# Fitting a minibinder to a NifU C-terminal domain

A surface that mixes nonpolar side chains with acidic ones poses an awkward chemical problem. A binder gains by shielding the nonpolar groups from water, but pays for covering a carboxylate without offering it a polar partner. Our target, a NIF system FeS cluster assembly NifU C-terminal domain-containing protein from Planctomycetota, has such a surface.

Target sequence: MSDLRSRVEYALKYEIAPALLLDGAGIEVLEVTDGVASVRLTGACAGCPATIMTIITSLEEELRKKVPEVEILESVP

The starting design is a helical minibinder of 85 residues with no reliably predicted position on the target.

Starting sequence: SVEVERLKREAKEKLRSLKAKLMFLKGLTSSARMKELVQRFLDLITAFINAMKKPIPSADELRSILNAMKELEREVEAEIARVLQ

This is the structural model for those sequences.
């Protein structure tokens, strides 16, 4: 059985990101602690906080459908 | 500690509320003020994640972060009201 981090990683990389991340964007799972999944977005618009928030919010919505134990998805630099 | 766990729970609830309000504000305007508020939100999340990662999380640090989240929420609410005026 995969731990929570592994379940989050599988869902994001193979089920969610292929549908939602375009134009060479990628996602790396860094940590899952206390219901917070921390990720690093690659290829995302670096100078555009509103775009980052929109991407993260969409990913979070889909992730919570598959892994309800995740309360928050957030990116870190 | 019981206080640390309570603060973590309150901060997570506040972050979700803030995110929803900021997504609403983003849909209303593209102002520099909206973009500034979004950046502060992202900075607060980074601070919260770093505070939670510590082997012995500090209640004082978490409380400070939670208070900053509450202040940001008031500013976001005020900007929403201003834009809808």
């Amino acid at each position: 059985m995969s731990d929570l981090r592994s379940r989050v990683e599988y869902a994001l990389k193979y089920e969610i990101a292929p549908a939602l991340l375009l134009d060479g964007a990628g996602i790396e799972v860094l940590e899952v602690t206390d219901g917070v999944a921390s990720v690093r977005l690659t290829g995302a618009c670096a100078g555009c906080p509103a775009t980052i928030m929109t991407i993260i919010t969409s990913l979070e919505e889909e992730l919570r459908k598959k892994v309800p134990e995740v309360e928050i998805l957030e990116s870190v630099p | 500690s019981v206080e640390v766990e309570r603060l973590k729970r309150e901060a997570k609830e506040k972050l979700r509320s803030l995110k929803a309000k900021l997504m609403f504000l983003k849909g209303l305007t593209s102002s520099a003020r909206m973009k500034e508020l979004v950046q502060r939100f992202l900075d607060l999340i980074t601070a919260f994640i770093n505070a939670m990662k510590k082997p012995i999380p500090s209640a004082d640090e978490l409380r400070s972060i939670l208070n900053a989240m509450k202040e940001l929420e008031r500013e976001v609410e005020a900007e929403i009201a201003r834009v809808l005026q």

Every structure and effect on binding here is a prediction, presumably a sensible one, and none has been measured. In each round a script makes replacements in the working design, the best sequence so far, and the variant is compared with it.

## 1. Lys19Tyr/Lys26Trp

Lys19Tyr/Lys26Trp is computed to be unfavorable. Two flexible, positive side chains on the binder's first helix become bulky aromatics. Neither version has a dependable placement on the target, so contacts cannot explain the difference. The starting sequence remains the working design.

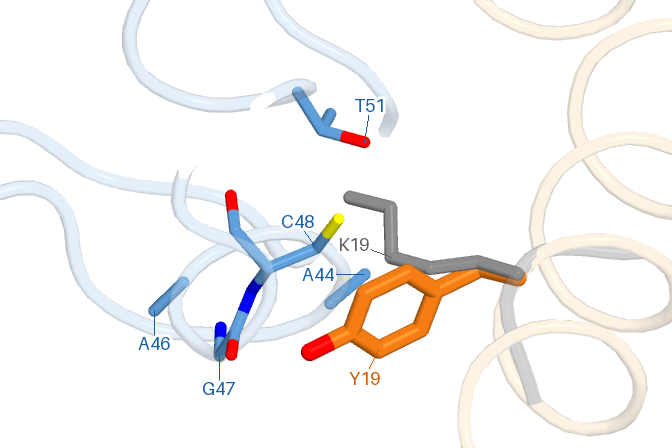
Lys19Tyr near target Ala44, Ala46, Cys48 and Thr51, with the old binder laid onto the new pose; the old side chain is gray, the new one orange and target residues blue. Only one of the repeated predictions is pictured each time, with dashes for its possible hydrogen bonds; the text follows the consensus of the predictions, so the two can differ.

## 2. Lys26Ile

Lys26Ile is expected to enhance affinity greatly. The binder now takes a well-defined position, with Ile26 on its first helix resting against target Ala50 and Met53. These nonpolar residues on a target helix would offer little to a lysine's charged tip, whereas isoleucine can probably bury itself between them at little cost. Ile26 is carried forward.

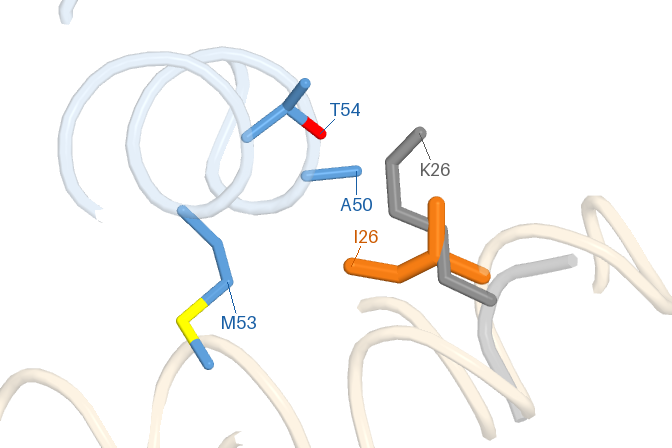
Lys26Ile beside target Ala50, Met53 and Thr54.

## 3. Met23Trp

Met23Trp is computed to be strongly unfavorable. Binder Met23, one turn from Ile26, lies across target Met53, Thr54 and Thr57, but with tryptophan there the binder can no longer be placed reliably. A slim, flexible methionine can presumably follow this surface where a rigid double ring cannot. Met23 stays.

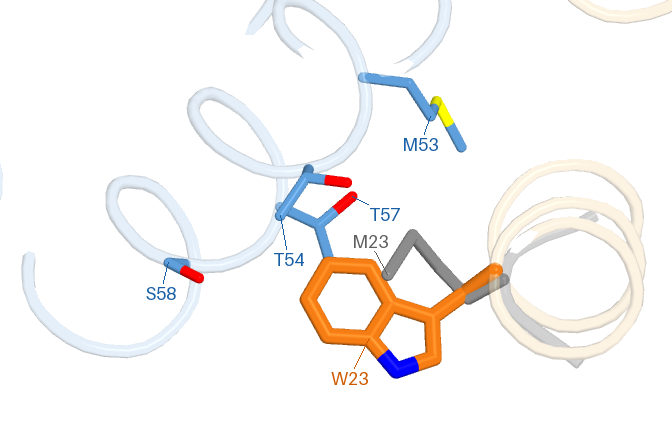
Met23Trp with target Met53, Thr54, Thr57 and Ser58.

## 4. Lys35Glu/Leu42Glu

Together, Lys35Glu/Leu42Glu are expected to enhance affinity. On the binder's second helix, Lys35 only grazes target Pro49, while Glu35 fits against Cys48 and Ala50 and hydrogen-bonds to the Ala50 backbone.

The other replacement looks less helpful. Leu42 contacts target Pro49 and Ile52, whereas Glu42 sits near the like charge of target Glu74. Binder Lys19 also loses its salt bridge to Glu74, and binder Ile49 its contact with target Ser38. The new hydrogen bond may outweigh these costs, but neither replacement is tested alone. Both enter the working design.

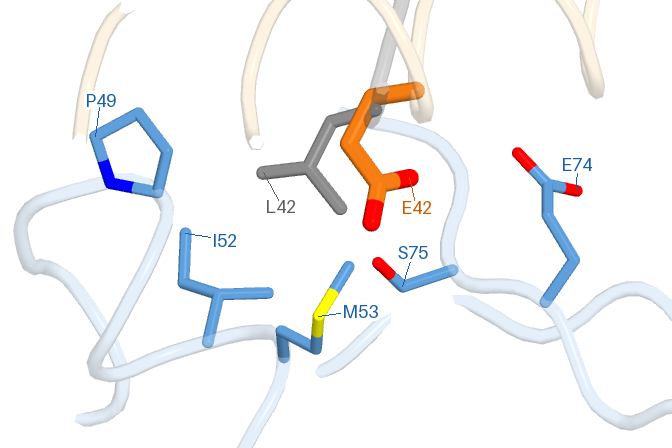
Leu42Glu among target Pro49, Ile52, Met53, Glu74 and Ser75.

## 5. Ile26Ala

Ile26Ala is expected to reduce affinity. Isoleucine sits against target Ala50, while alanine hardly reaches Met53. Binder Val38 picks up a contact with Ala50, but binder Phe41 loses one with Met53. A lone methyl group seems too small to cover this nonpolar patch, and Ile26 is retained.

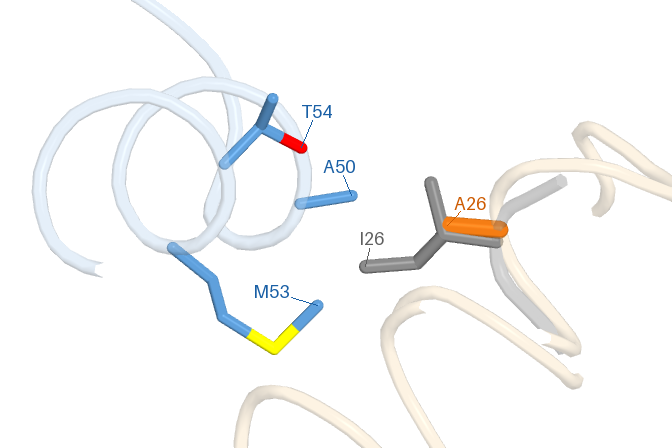
Ile26Ala facing target Ala50, Met53 and Thr54.

## 6. Ile45Ala

Ile45Ala is computed to be favorable. This second-helix position touches target Glu74 with either side chain, so the differences lie around it. Binder Lys19 regains its salt bridge to Glu74, binder Phe41 also meets that glutamate, and binder Lys12 reaches target Val36. Binder Arg16 stops pressing against target Arg64.

The smaller residue plausibly makes room for its neighbors to settle around Glu74, giving the carboxylate a positive partner. Ala45 joins the working design.

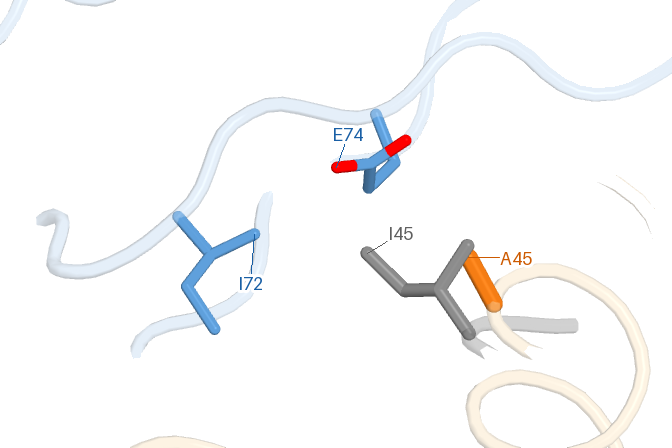
Ile45Ala next to target Ile72 and Glu74.

## 7. Arg9Tyr/Ile49Ala

The pair Arg9Tyr/Ile49Ala is expected to reduce affinity. Binder Arg9 forms a salt bridge with target Glu71, while tyrosine finds no lasting contact. Binder Ile49 covers Val36, Ser38 and Glu74 on the target's strands, and alanine merely brushes the last two. The Lys19 bridge to target Glu74 also disappears.

New hydrogen bonds from binder Glu42 and Thr46, to target Ser75 and Glu74 respectively, apparently fail to compensate. Either replacement could be responsible, and neither is kept.

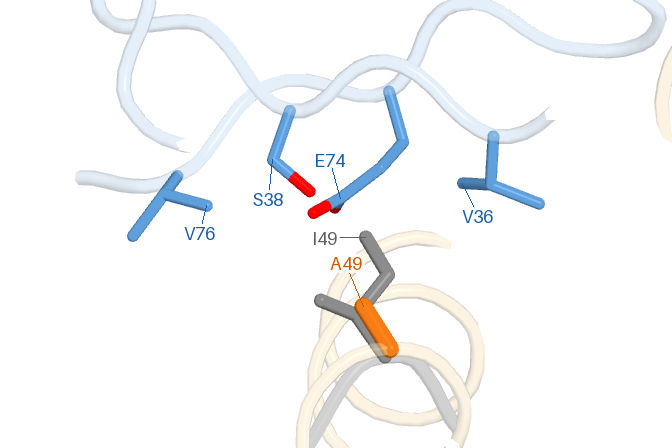
Ile49Ala over target Val36, Ser38, Glu74 and Val76.

## 8. Glu42Thr

Glu42Thr leaves predicted affinity about the same. Threonine removes the negative charge near target Glu74 and makes only glancing contact with Ser75, while binder Glu35 loses touch with target Cys48. These effects may cancel, or each may be small. The working design keeps Glu42, although glutamate does not appear essential here.

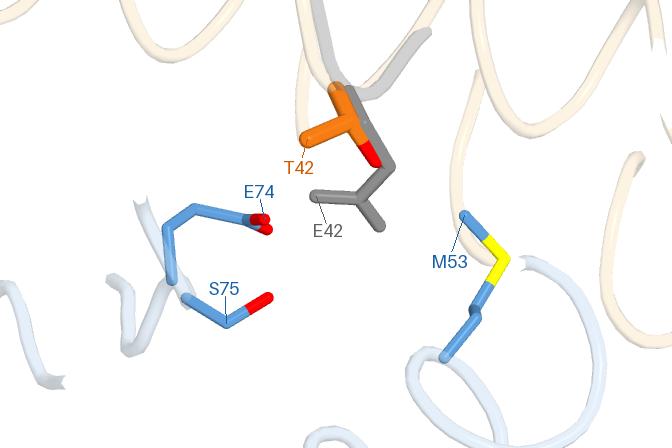
Glu42Thr with target Met53, Glu74 and Ser75.

## 9. Arg16Met/Ile49Lys

Arg16Met/Ile49Lys is computed to be highly unfavorable. Methionine preserves binder Arg16's contact with target Ile72 and removes a like charge near Arg64, but gives up a hydrogen bond to the target's Glu71 backbone. Binder Lys49 gains a salt bridge with target Glu31 while abandoning Val36 and Ser38.

Target Glu74 also loses its interactions with binder Lys19 and Phe41. One new charge pair seems a poor trade for all this, though the two replacements cannot be separated. Both are discarded.

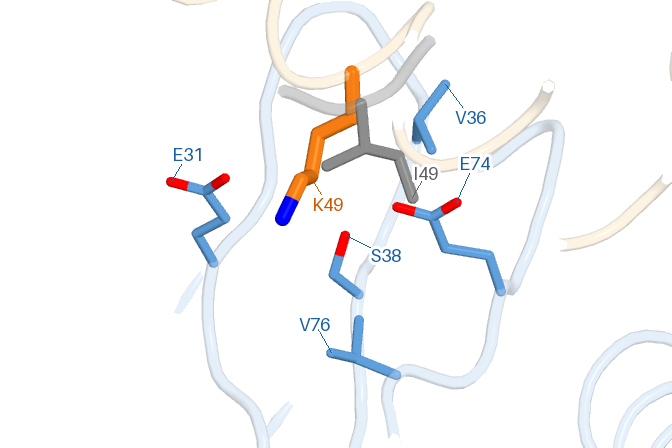
Ile49Lys amid target Glu31, Val36, Ser38, Glu74 and Val76.

## 10. Arg9His/Ile26Tyr

With Arg9His/Ile26Tyr, the computed effect is unfavorable. Histidine, shorter than arginine and mostly neutral, loses the salt bridge to target Glu71. Tyrosine touches target Ala50 but misses Met53, where isoleucine reaches both. Binder Phe41 parts from Met53 too, and binder Val38 takes over from Glu35 against Ala50. The cost could come from lost charge pairing, an ill-fitting ring or both. Arg9 and Ile26 remain.

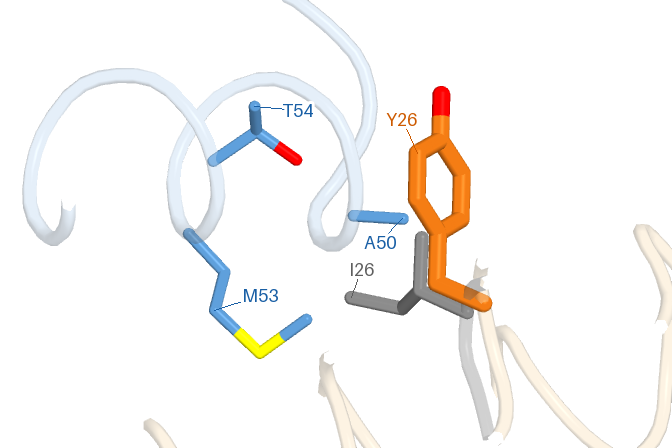
Ile26Tyr alongside target Ala50, Met53 and Thr54.

## 11. Lys8Leu

Lys8Leu is computed to be roughly neutral. Binder Lys8 makes a salt bridge with Asp34 in a target loop, which leucine scarcely contacts. However, binder Lys12 now pairs with Asp34, and binder Glu5 no longer holds a like charge close to it. A neighbor stepping in may explain why the loss costs so little. The working design is unchanged.

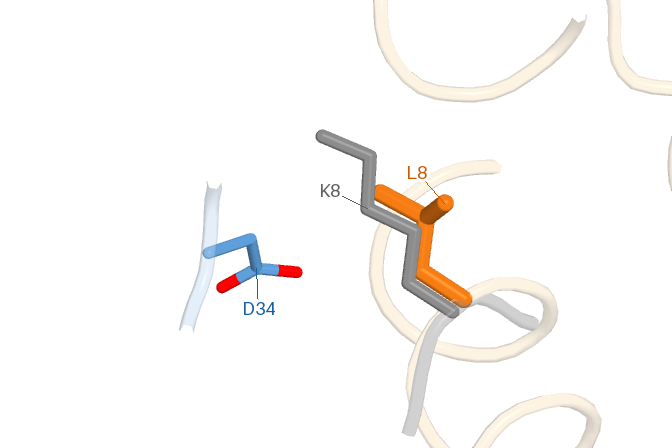
Lys8Leu near target Asp34.

## 12. Lys19Leu/Met23Trp

Lys19Leu/Met23Trp is expected to reduce affinity sharply. Binder Lys19 bridges target Glu60 and Glu74 and hydrogen-bonds to the Leu73 backbone, none of which a leucine side chain can do. Met23 covers target Met53, Thr54 and Thr57. The variant has no trustworthy binding position, but Met23Trp alone has that effect, so this round cannot reveal the cost of losing Lys19. Neither replacement is adopted.

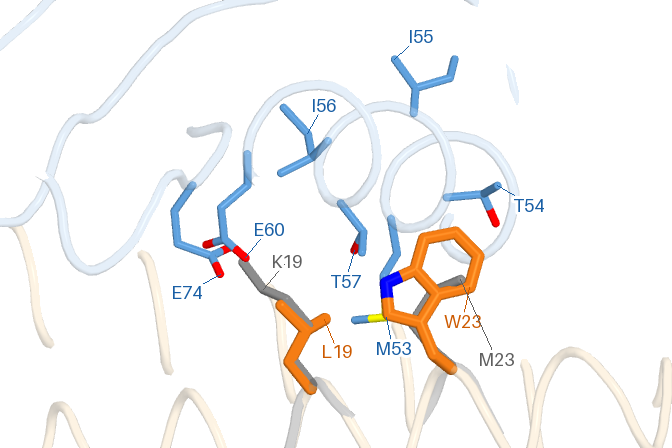
Lys19Leu/Met23Trp laid onto the earlier design's pose, with target Met53, Thr54, Thr57, Glu60 and Glu74.

## 13. Lys12Asn/Val38Thr

For Lys12Asn/Val38Thr, the computed result is very unfavorable. Binder Lys12 lies along target Val36, Glu71 and Ile72, pairs with Glu71's charge and hydrogen-bonds to the Asp34 backbone. Binder Val38 nestles against target Pro49 and Met53.

After the replacements, the predicted complex becomes uncertain. Asparagine lacks lysine's reach and charge, and threonine brings a hydroxyl to a nonpolar patch, so either might be to blame. Lys12 and Val38 are kept.

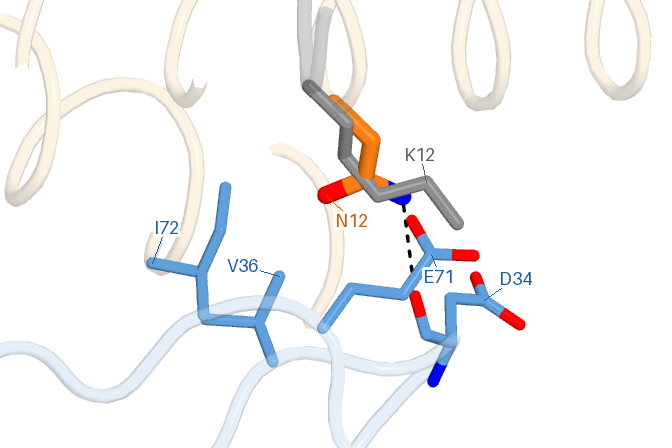
Lys12Asn with target Asp34, Val36, Glu71 and Ile72.

## 14. Val38Ile

Val38Ile is expected to leave affinity essentially unchanged. Isoleucine keeps valine's contacts with target Pro49 and Met53 and adds Ala50, but binder Met34 loses its own contact with Ala50. The extra carbon seems simply to change which residue covers the patch. Val38 stays in the working design.

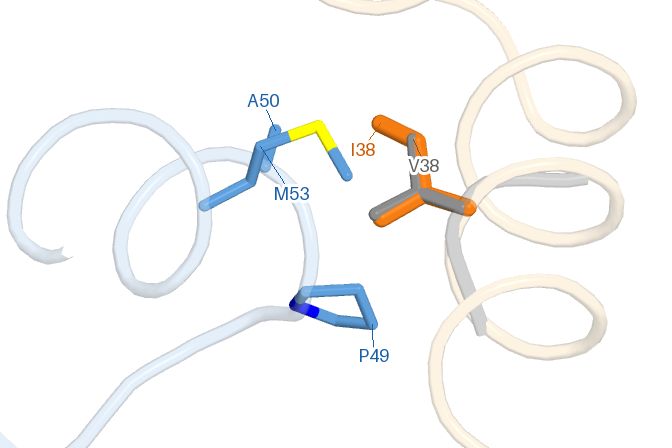
Val38Ile beside target Pro49, Ala50 and Met53.

## 15. Leu22Trp

Leu22Trp is computed to be unfavorable. On the binder's first helix, leucine touches only target Met53, and tryptophan adds Ala50 and a hydrogen bond to Thr54. Yet binder Met23 loses target Met53, Ile26 loses target Ala50, and Lys12 loses target Val36. The large ring probably makes its contacts at the expense of residues that already fit well. Leu22 is retained.

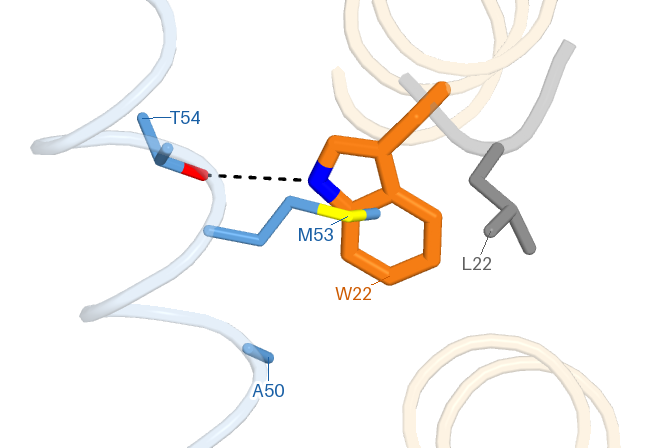
Leu22Trp facing target Ala50, Met53 and Thr54.

## 16. Lys19Arg

No real change in affinity is expected from Lys19Arg. Arginine reproduces lysine's salt bridges to target Glu60 and Glu74 and its hydrogen bond to the Leu73 backbone, adding a contact with Met53. Either long, positive side chain appears to suit the space between these glutamates. The working design continues with lysine.

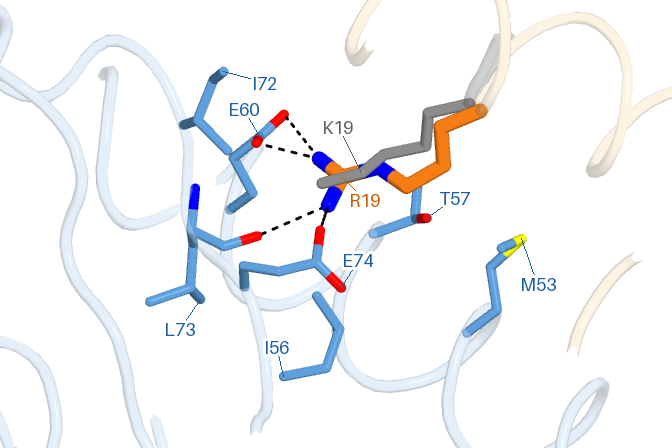
Lys19Arg among target Met53, Glu60, Leu73 and Glu74.

## 17. Ala45Arg/Met52Leu

Ala45Arg/Met52Leu is expected to reduce affinity substantially. Binder Arg45 still touches target Glu74 and adds a hydrogen bond to the Leu73 backbone, but binder Lys19 loses its bridge to Glu74. Further along the second helix, Met52 spans target Thr33, Asp34 and Val36, while leucine only skims Asp34.

Crowding at position 45 would agree with round 6, although the shorter reach at 52 may matter as well. Both replacements are dropped.

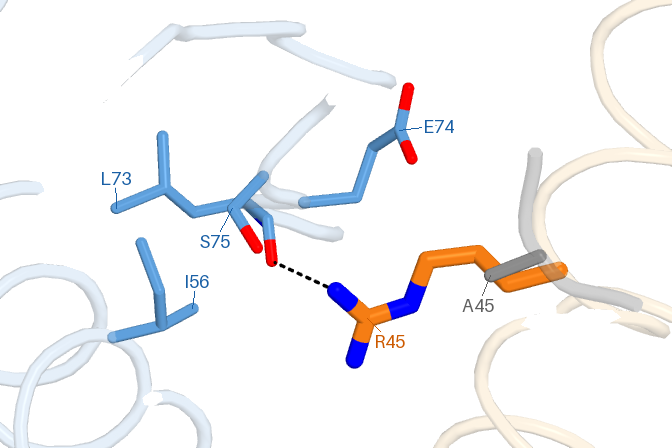
Ala45Arg near target Ile56, Leu73, Glu74 and Ser75.

## 18. Phe41His

The computed effect of Phe41His is about neutral. Binder Phe41 lies against both nonpolar Met53 and acidic Glu74 on the target. Histidine keeps the first contact and turns the second into a hydrogen bond, and binder Glu42 is no longer close to Glu74. Either ring seems acceptable at this chemical boundary. Phe41 stays.

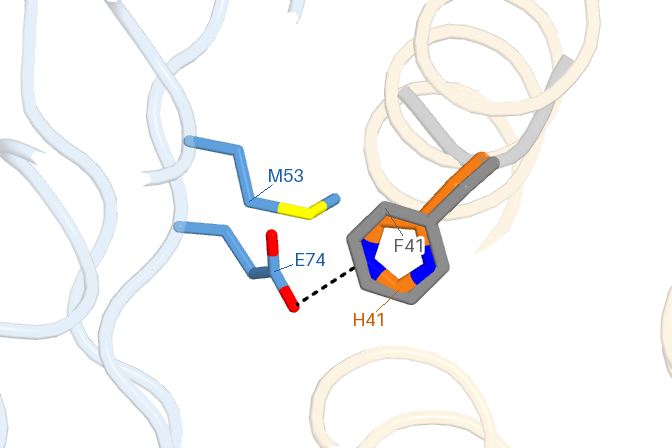
Phe41His with target Met53 and Glu74.

## What this target wants from a binder

The best design overall is the one from round 6, carrying Lys26Ile/Lys35Glu/Leu42Glu/Ile45Ala. Its interface is confidently predicted, and together these replacements are expected to enhance affinity greatly over the start.

Final sequence: SVEVERLKREAKEKLRSLKAKLMFLIGLTSSARMEELVQRFEDLATAFINAMKKPIPSADELRSILNAMKELEREVEAEIARVLQ

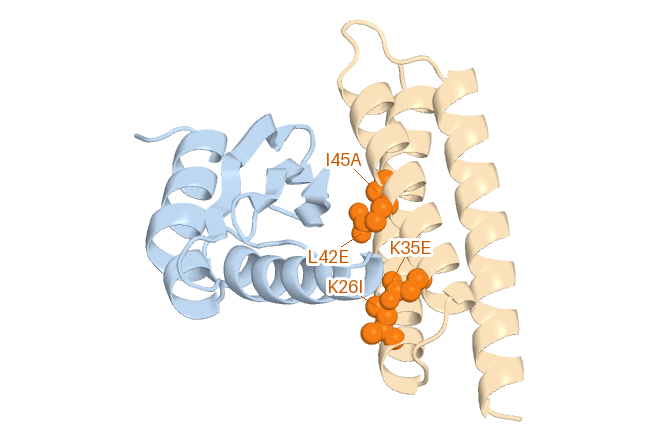
The whole final complex, with the target pale blue, the binder pale orange and side chains that differ from the start as orange spheres.

Over target Pro49, Ala50 and Met53, the predictions favor medium-sized nonpolar side chains: binder Leu22, Met23, Ile26 and either valine or isoleucine at 38. Ile26 gives the largest predicted gain from a single replacement. At the edge of this patch, binder Glu35 supplies a hydrogen bond to the target backbone.

Around target Glu60 and Glu74, they favor lysine or arginine at binder position 19, with a small residue at 45 that seems to leave it room. Binder Arg9, Lys12, Arg16, Ile49 and Met52 extend the interface across the target's strands and loops. These look worth preserving, though the evidence comes only from paired replacements. Binder positions 8, 41 and 42 each tolerate an alternative.

The predictions disfavor tryptophan at binder positions 22 and 23, lysine or alanine at 26, and probably bulk at 45. They also argue against adding a hydrogen bond or salt bridge at the price of existing packing, or of the charge pair between binder Lys19 and target Glu74.